# Varying a minibinder against a RelE/ParE family toxin

The target is a bacterial type II toxin-antitoxin system RelE/ParE family toxin.

Target sequence: MHFKDSKAQLFWLSLGSKQGLYPGIARILMRKLRMLDAARQLYDLREPPGNKFKALHGDRRGQFSIRVNAQYRICFNWSEEGARNIEVLDYHH

Starting binder, the first parent sequence: SYKKELKKLKKLEKEIQDPEYKKQVKKFIKKLFKVKDFSPEEKKGVINRMIGEIKKQLKREKKKKKKKKKNQ

In silico complex, binder last:
């Protein structure tokens, strides 16, 4: 997987063992990243429905996202090699 | 110690042709030197897994180059 977010990349390459990088969400974030890595096609990510899979607009047109929790989403581009430019973003209301 | 693995990572980074991926690997190396809570052994493991990811990228780049050359 190709990351834009170096913190997320470090968390992924540490196999999620550094929970302090993402306090309170490390377990669910790792689960969502594993889903992103395992997806064979973009629309596999519509399941489970809790992913809240959506295409992004405006400055992020051409990107997609899946939900981590009420506060965080994972944003990415999709390519023939899978997810690229992966970021873990705080979507605080 | 992870110095040997880091030297290999930096060498492989120079071979990357995808400019956006190359930039992301450079940023990753800088981030790795800023983290304080990682032991040398943990850094070594992270570097080795990053090496594996870069090798997959280089194989894809070589395959694309061969496919383009065959179609000419």
């Amino acid at each position: 997987m190709h990351f834009k977010d170096s913190k997320a990349q470090l968390f992924w390459l540490s196999l999620g063992s550094k929970q302090g990088l993402y306090p309170g969400i490390a377990r669910i974030l790792m689960r969502k990243l594993r889903m992103l890595d395992a997806a064979r096609q973009l629309y596999d990510l519509r399941e489970p429905p809790g992913n809240k899979f959506k295409a992004l607009h405006g400055d992020r047109r051409g990107q997609f996202s899946i939900r981590v929790n009420a506060q965080y989403r994972i944003c990415f581009n999709w390519s023939e090699e899978g997810a690229r430019n992966i970021e873990v973003l705080d979507y605080h209301h | 110690s992870y110095k040997k693995e880091l030297k290999k990572l930096k060498k492989l980074e120079k071979e990357i042709q995808d400019p956006e991926y190359k930039k992301q690997v450079k940023k990753f190396i800088k981030k790795l030197f800023k983290v304080k809570d990682f032991s040398p052994e943990e850094k070594k493991g992270v570097i080795n897994r990053m090496i594996g990811e870069i090798k997959k990228q280089l194989k894809r780049e070589k395959k694309k180059k061969k496919k383009k050359k065959k179609n000419q």

Every structure and effect described here comes from computational prediction rather than measurement.

## Variant 1: V46Y

Grafting V46Y onto the parent sequence greatly loosens its predicted grip. Valine in binder helix 3 rests against target L10, L13 and S14. Tyrosine reaches the same residues, but binder Q24 and K27 lose hydrogen bonds and F28 leaves target L10. The ring may be too bulky here, displacing helix 2.

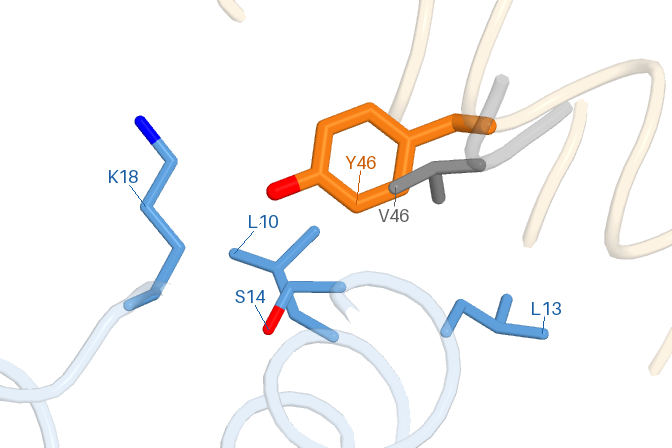
V46Y beside target L10, L13, S14 and K18, with the old side chain gray, the new one orange and target residues blue. Each close-up shows one of several predicted models, with close polar atoms joined by dashes; a bond that most other predictions lack is treated as absent in the text.

## Variant 2: F28L and V46F

I'd call F28L with V46F a heavy loser for predicted binding. Originally F28, in binder helix 2, covers target Q9, L10 and L13, sharing the leucines with V46. The variant cannot be placed reliably, so its contacts explain nothing. I suspect another oversized ring at 46, but the changes are not separated.

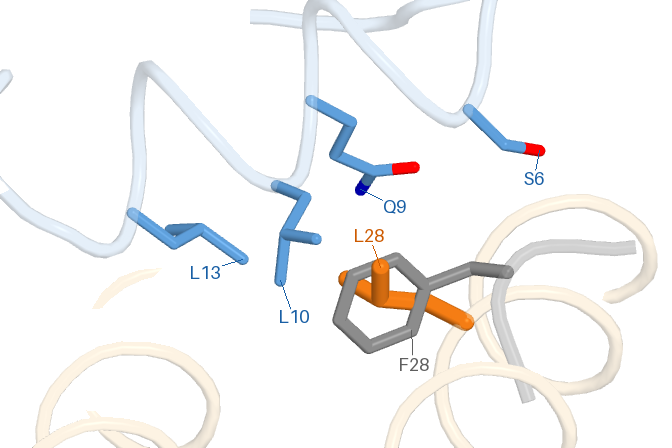
F28L with target S6, Q9, L10 and L13.

## Variant 3: D18N and E53I

With D18N and E53I, predicted binding is much weaker. The binder's loop residue 18 gives up its salt bridge to target R84. In helix 3, position 53 trades a hydrogen bond to the target M1 backbone for a glancing touch on L13. Either polar loss could matter.

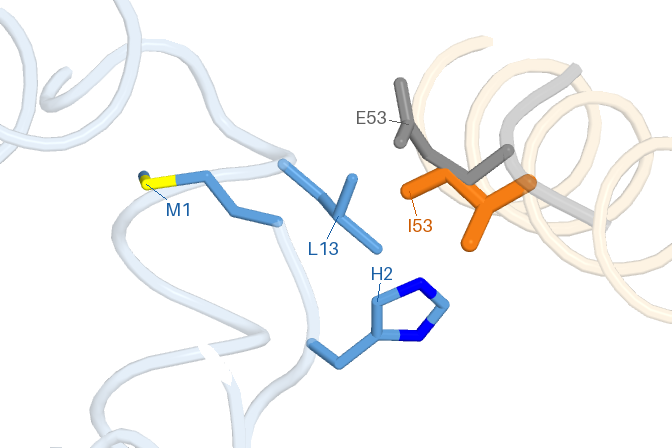
E53I with target M1, H2 and L13.

## Variant 4: F28V

Putting F28V into the parent sequence improves its modelled grip. Valine keeps target Q9 and L10 but lets go of L13. Binder K31 and L32 now reach target L10, and Q24 hydrogen-bonds to target Q9, suggesting that helix 2 settles differently around the smaller side chain. This becomes the parent sequence.

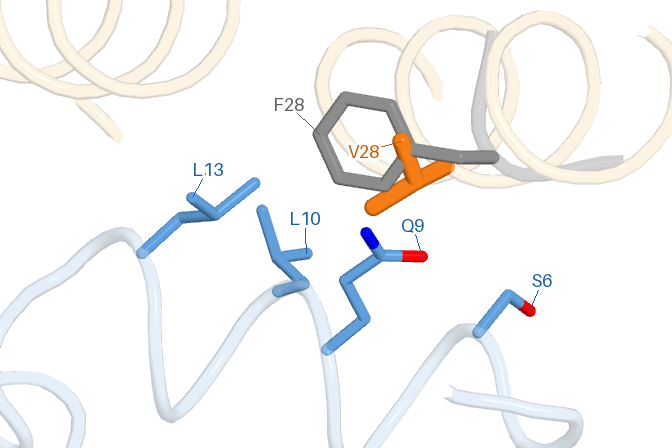
F28V with target S6, Q9, L10 and L13.

## Variant 5: V46I

V46I comes out a loser for predicted binding. Isoleucine touches target L10, L13 and S14 just as valine does, but binder F38 loses target S14. Even one extra carbon seems to crowd this spot.

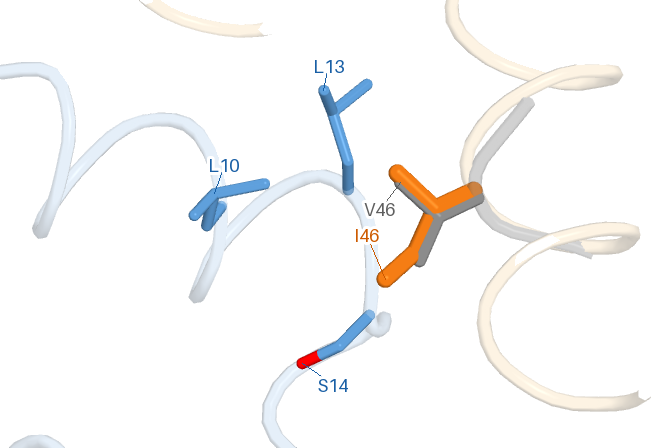
V46I with target L10, L13 and S14.

## Variant 6: E53M

For E53M, predicted binding is essentially unchanged. In this parent sequence the glutamate only grazes target M1 and L13, and methionine only grazes Q9. One marginal contact replaces another, so E53 stays.

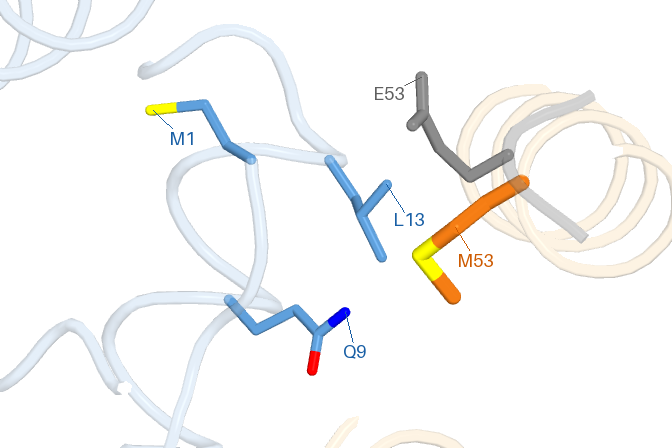
E53M with target M1, Q9 and L13.

## Variant 7: R49A and E53Q

Adding R49A and E53Q sharply loosens the predicted grip. Arginine in binder helix 3 lies along target L13 and L15 and hydrogen-bonds to the L13 backbone, whereas alanine hardly reaches L13. Glutamine at 53 keeps glutamate's faint contacts. Lost coverage of the leucines is the likelier cause, though the changes come together.

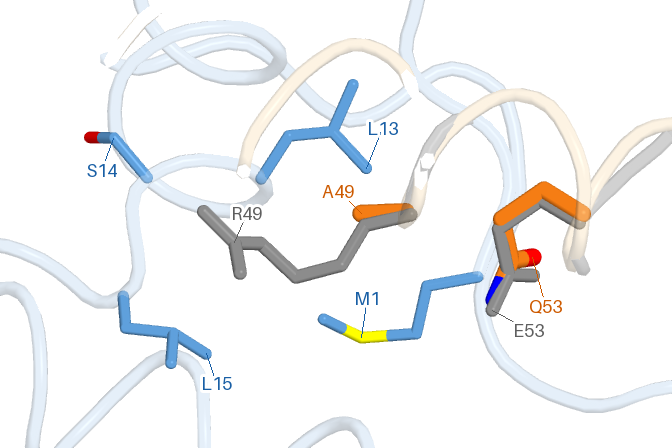
R49A and E53Q with target M1, L13, S14 and L15.

## Variant 8: V28A and L32I

I'd count V28A with L32I a loser for computed binding. Alanine retains target Q9 but drops L10, and isoleucine at 32, also in helix 2, only skims the L10 that leucine leaned on. Binder F38 slips off it too. New polar contacts with target R84 and N85 apparently cannot make up for uncovering that leucine.

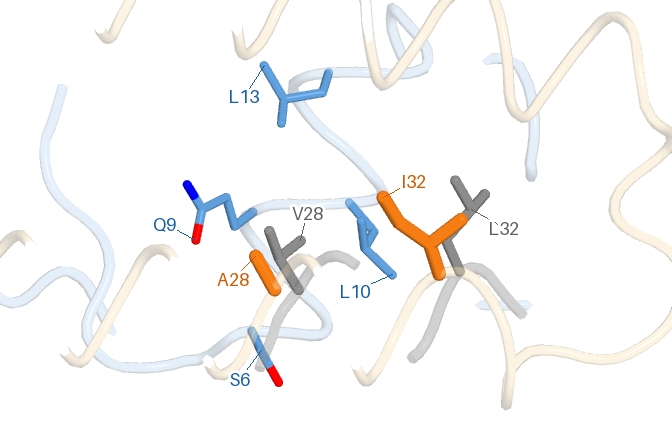
V28A and L32I with target S6, Q9, L10 and L13.

## Variant 9: F38I

With F38I, predicted binding weakens. From the loop between binder helices 2 and 3, phenylalanine spans target L10, S14 and K18. Isoleucine holds only K18, and binder K31 also loses target L10. The ring's reach appears to matter more than hydrophobicity alone.

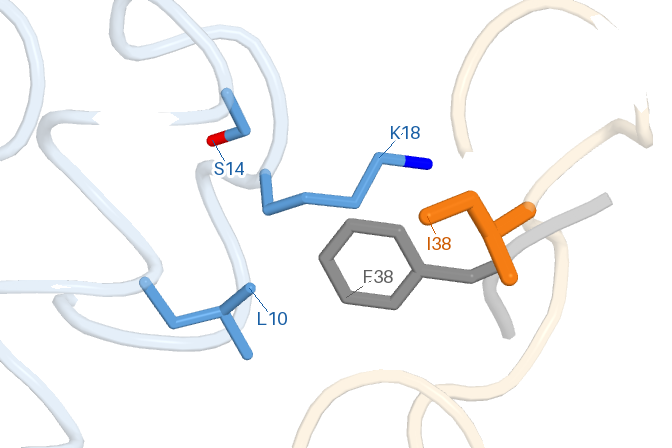
F38I with target L10, S14 and K18.

## Variant 10: V28M and L32W

Introducing V28M and L32W greatly loosens the modelled grip. Both still meet target L10, but position 28 loses Q9. Binder Q24 also loses its hydrogen bond to Q9, and K31 comes away from target K7 and L10. Together, the larger side chains may prop helix 2 off the surface.

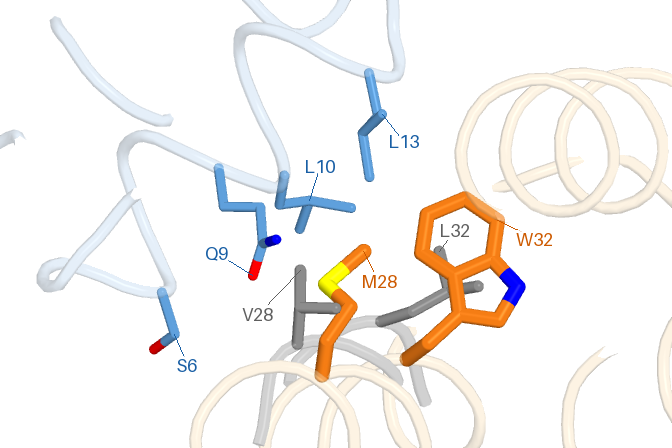
V28M and L32W with target S6, Q9, L10 and L13.

## Variant 11: K31L and M50A

I'd call K31L with M50A a winner for predicted binding. Leucine in helix 2 keeps lysine's contacts with target S6, K7 and L10, plausibly offering a better nonpolar surface without a positive charge beside K7. Alanine in helix 3 largely vacates target L13, which binder V28 now reaches, while Q24 gains a hydrogen bond to target S6. The credit cannot be divided, and both changes enter the parent sequence.

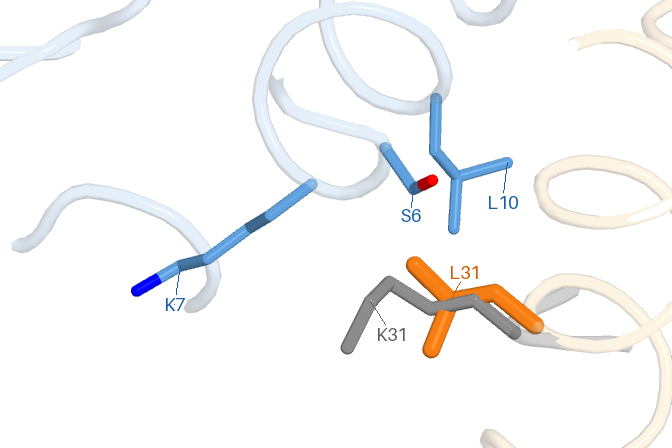
K31L with target S6, K7 and L10.

## Variant 12: K27N

For K27N, computed binding stays about level. Lysine and asparagine alike only brush target S6 from helix 2. Binder Q24 swaps its hydrogen bond to target S6 for one to the F3 backbone and leaves K4, apparently an even trade. The parent sequence keeps K27.

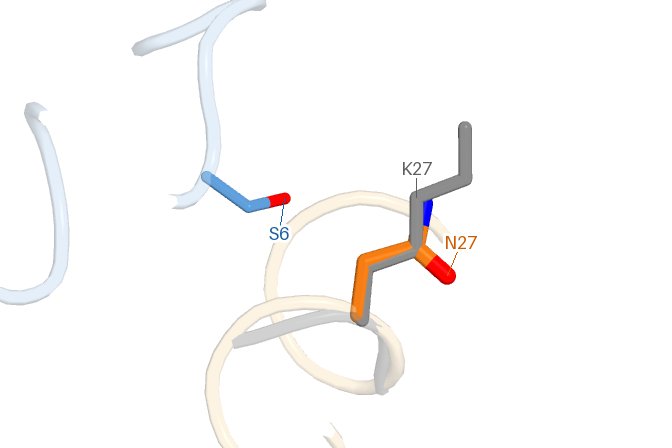
K27N with target S6.

## Variant 13: L32K

Grafting on L32K severely loosens the predicted grip. Leucine sits against target L10, whereas lysine finds no lasting partner, and binder V28 loses L10 as well. A charged group probably suits this nonpolar patch poorly.

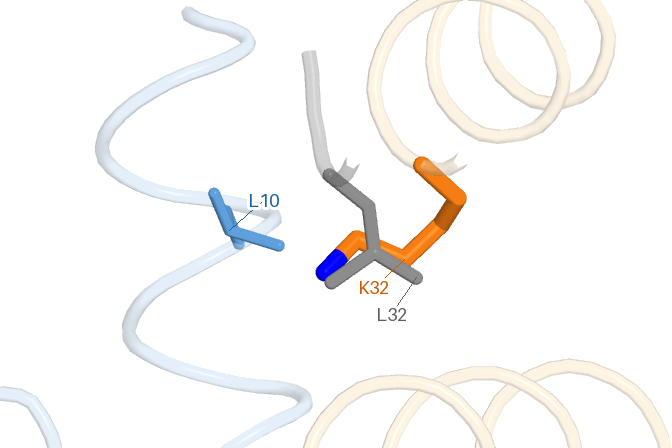
L32K with target L10.

## Variant 14: F38I and E53M

F38I with E53M is a loser for modelled binding. Position 38 again gives up target L10 and S14, keeping K18, while position 53 exchanges faint contacts with M1, W12 and L13 for one with Q9. Their separate results on the previous parent sequence point toward the missing ring.

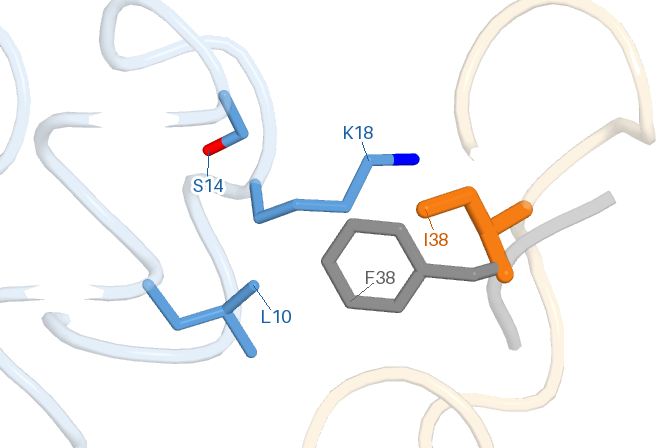
F38I with target L10, S14 and K18.

## Variant 15: R49I

With R49I, predicted binding is about the same. Isoleucine forfeits the hydrogen bond to the target L13 backbone but still covers L13 and L15. Set beside the alanine in variant 7, this suggests that arginine's hydrocarbon stem matters more than its charged tip. R49 is retained.

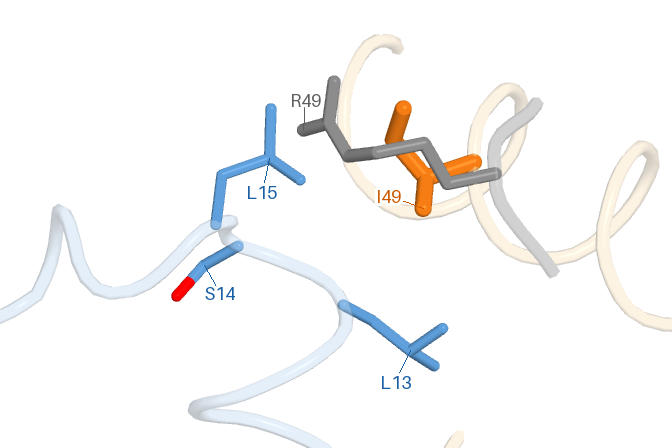
R49I with target L13, S14 and L15.

## Variant 16: E53L

Adding E53L loosens the computed grip. Leucine presses against target L13, which glutamate only skirts. However, binder V28 loses that same residue, Q24 leaves target F3, and the salt bridge from D18 to target R84 breaks. The new contact may come at the expense of helix 2's fit.

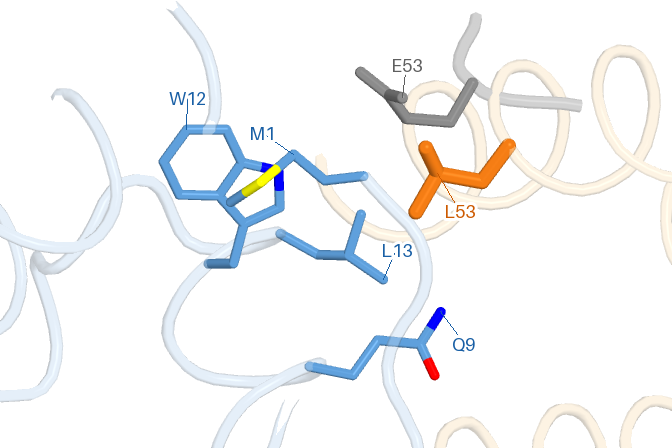
E53L with target M1, Q9, W12 and L13.

## Variant 17: K27N and V28F

I'd call K27N with V28F a winner for predicted binding, and both are kept. Asparagine still just brushes target S6, and phenylalanine covers Q9, L10 and L13 as valine did. Binder Q24 rearranges its hydrogen bonds around target F3 and S6, while salt bridges to target R84 and E81 lapse.

K27N alone was neutral on this parent sequence, which points to the ring, alone or helped by N27. Yet removing that ring helped in variant 4. Perhaps it fits better with L31 and the smaller A50 in place.

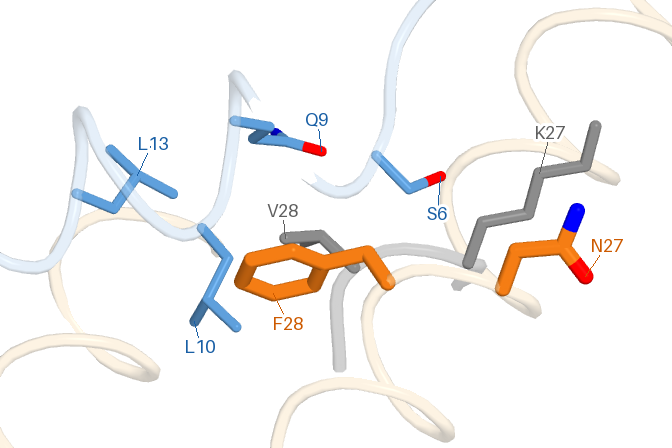
V28F and K27N with target S6, Q9, L10 and L13.

## The resulting design

Variant 17 is the best overall, with a confidently modelled interface and far better predicted binding than the start. Its net changes are K27N, K31L and M50A.

Final sequence: SYKKELKKLKKLEKEIQDPEYKKQVKNFIKLLFKVKDFSPEEKKGVINRAIGEIKKQLKREKKKKKKKKKNQ

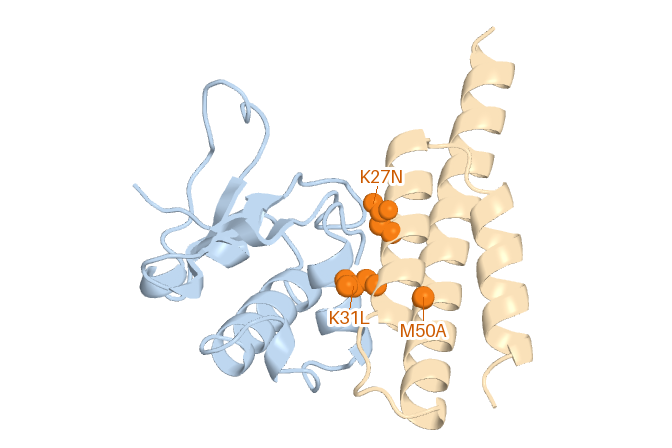
The whole final complex, with the target pale blue, the binder pale orange and side chains that differ from the start as orange spheres.

## What this target wants

The predictions favor close nonpolar cover of the target helix bearing L10 and L13. On the binder, that means leucines at 31 and 32, phenylalanine at 38, a compact valine at 46, and arginine or isoleucine at 49 to reach target L13 and L15. Position 28 depends on its surroundings: valine is preferred in the starting background, phenylalanine alongside N27, L31 and A50.

Polar contacts border this patch, with binder Q24 engaging target F3, S6 and Q9, and binder D37 and E42 holding target K18. These positions were never varied, so their importance is inferred. Position 27 accepts lysine or asparagine, and nothing tried at 53 improves on glutamate.

The predictions argue against enlarging V46, putting lysine at 32, replacing F38 with isoleucine, placing leucine at 53 and, less certainly, cutting R49 back to alanine.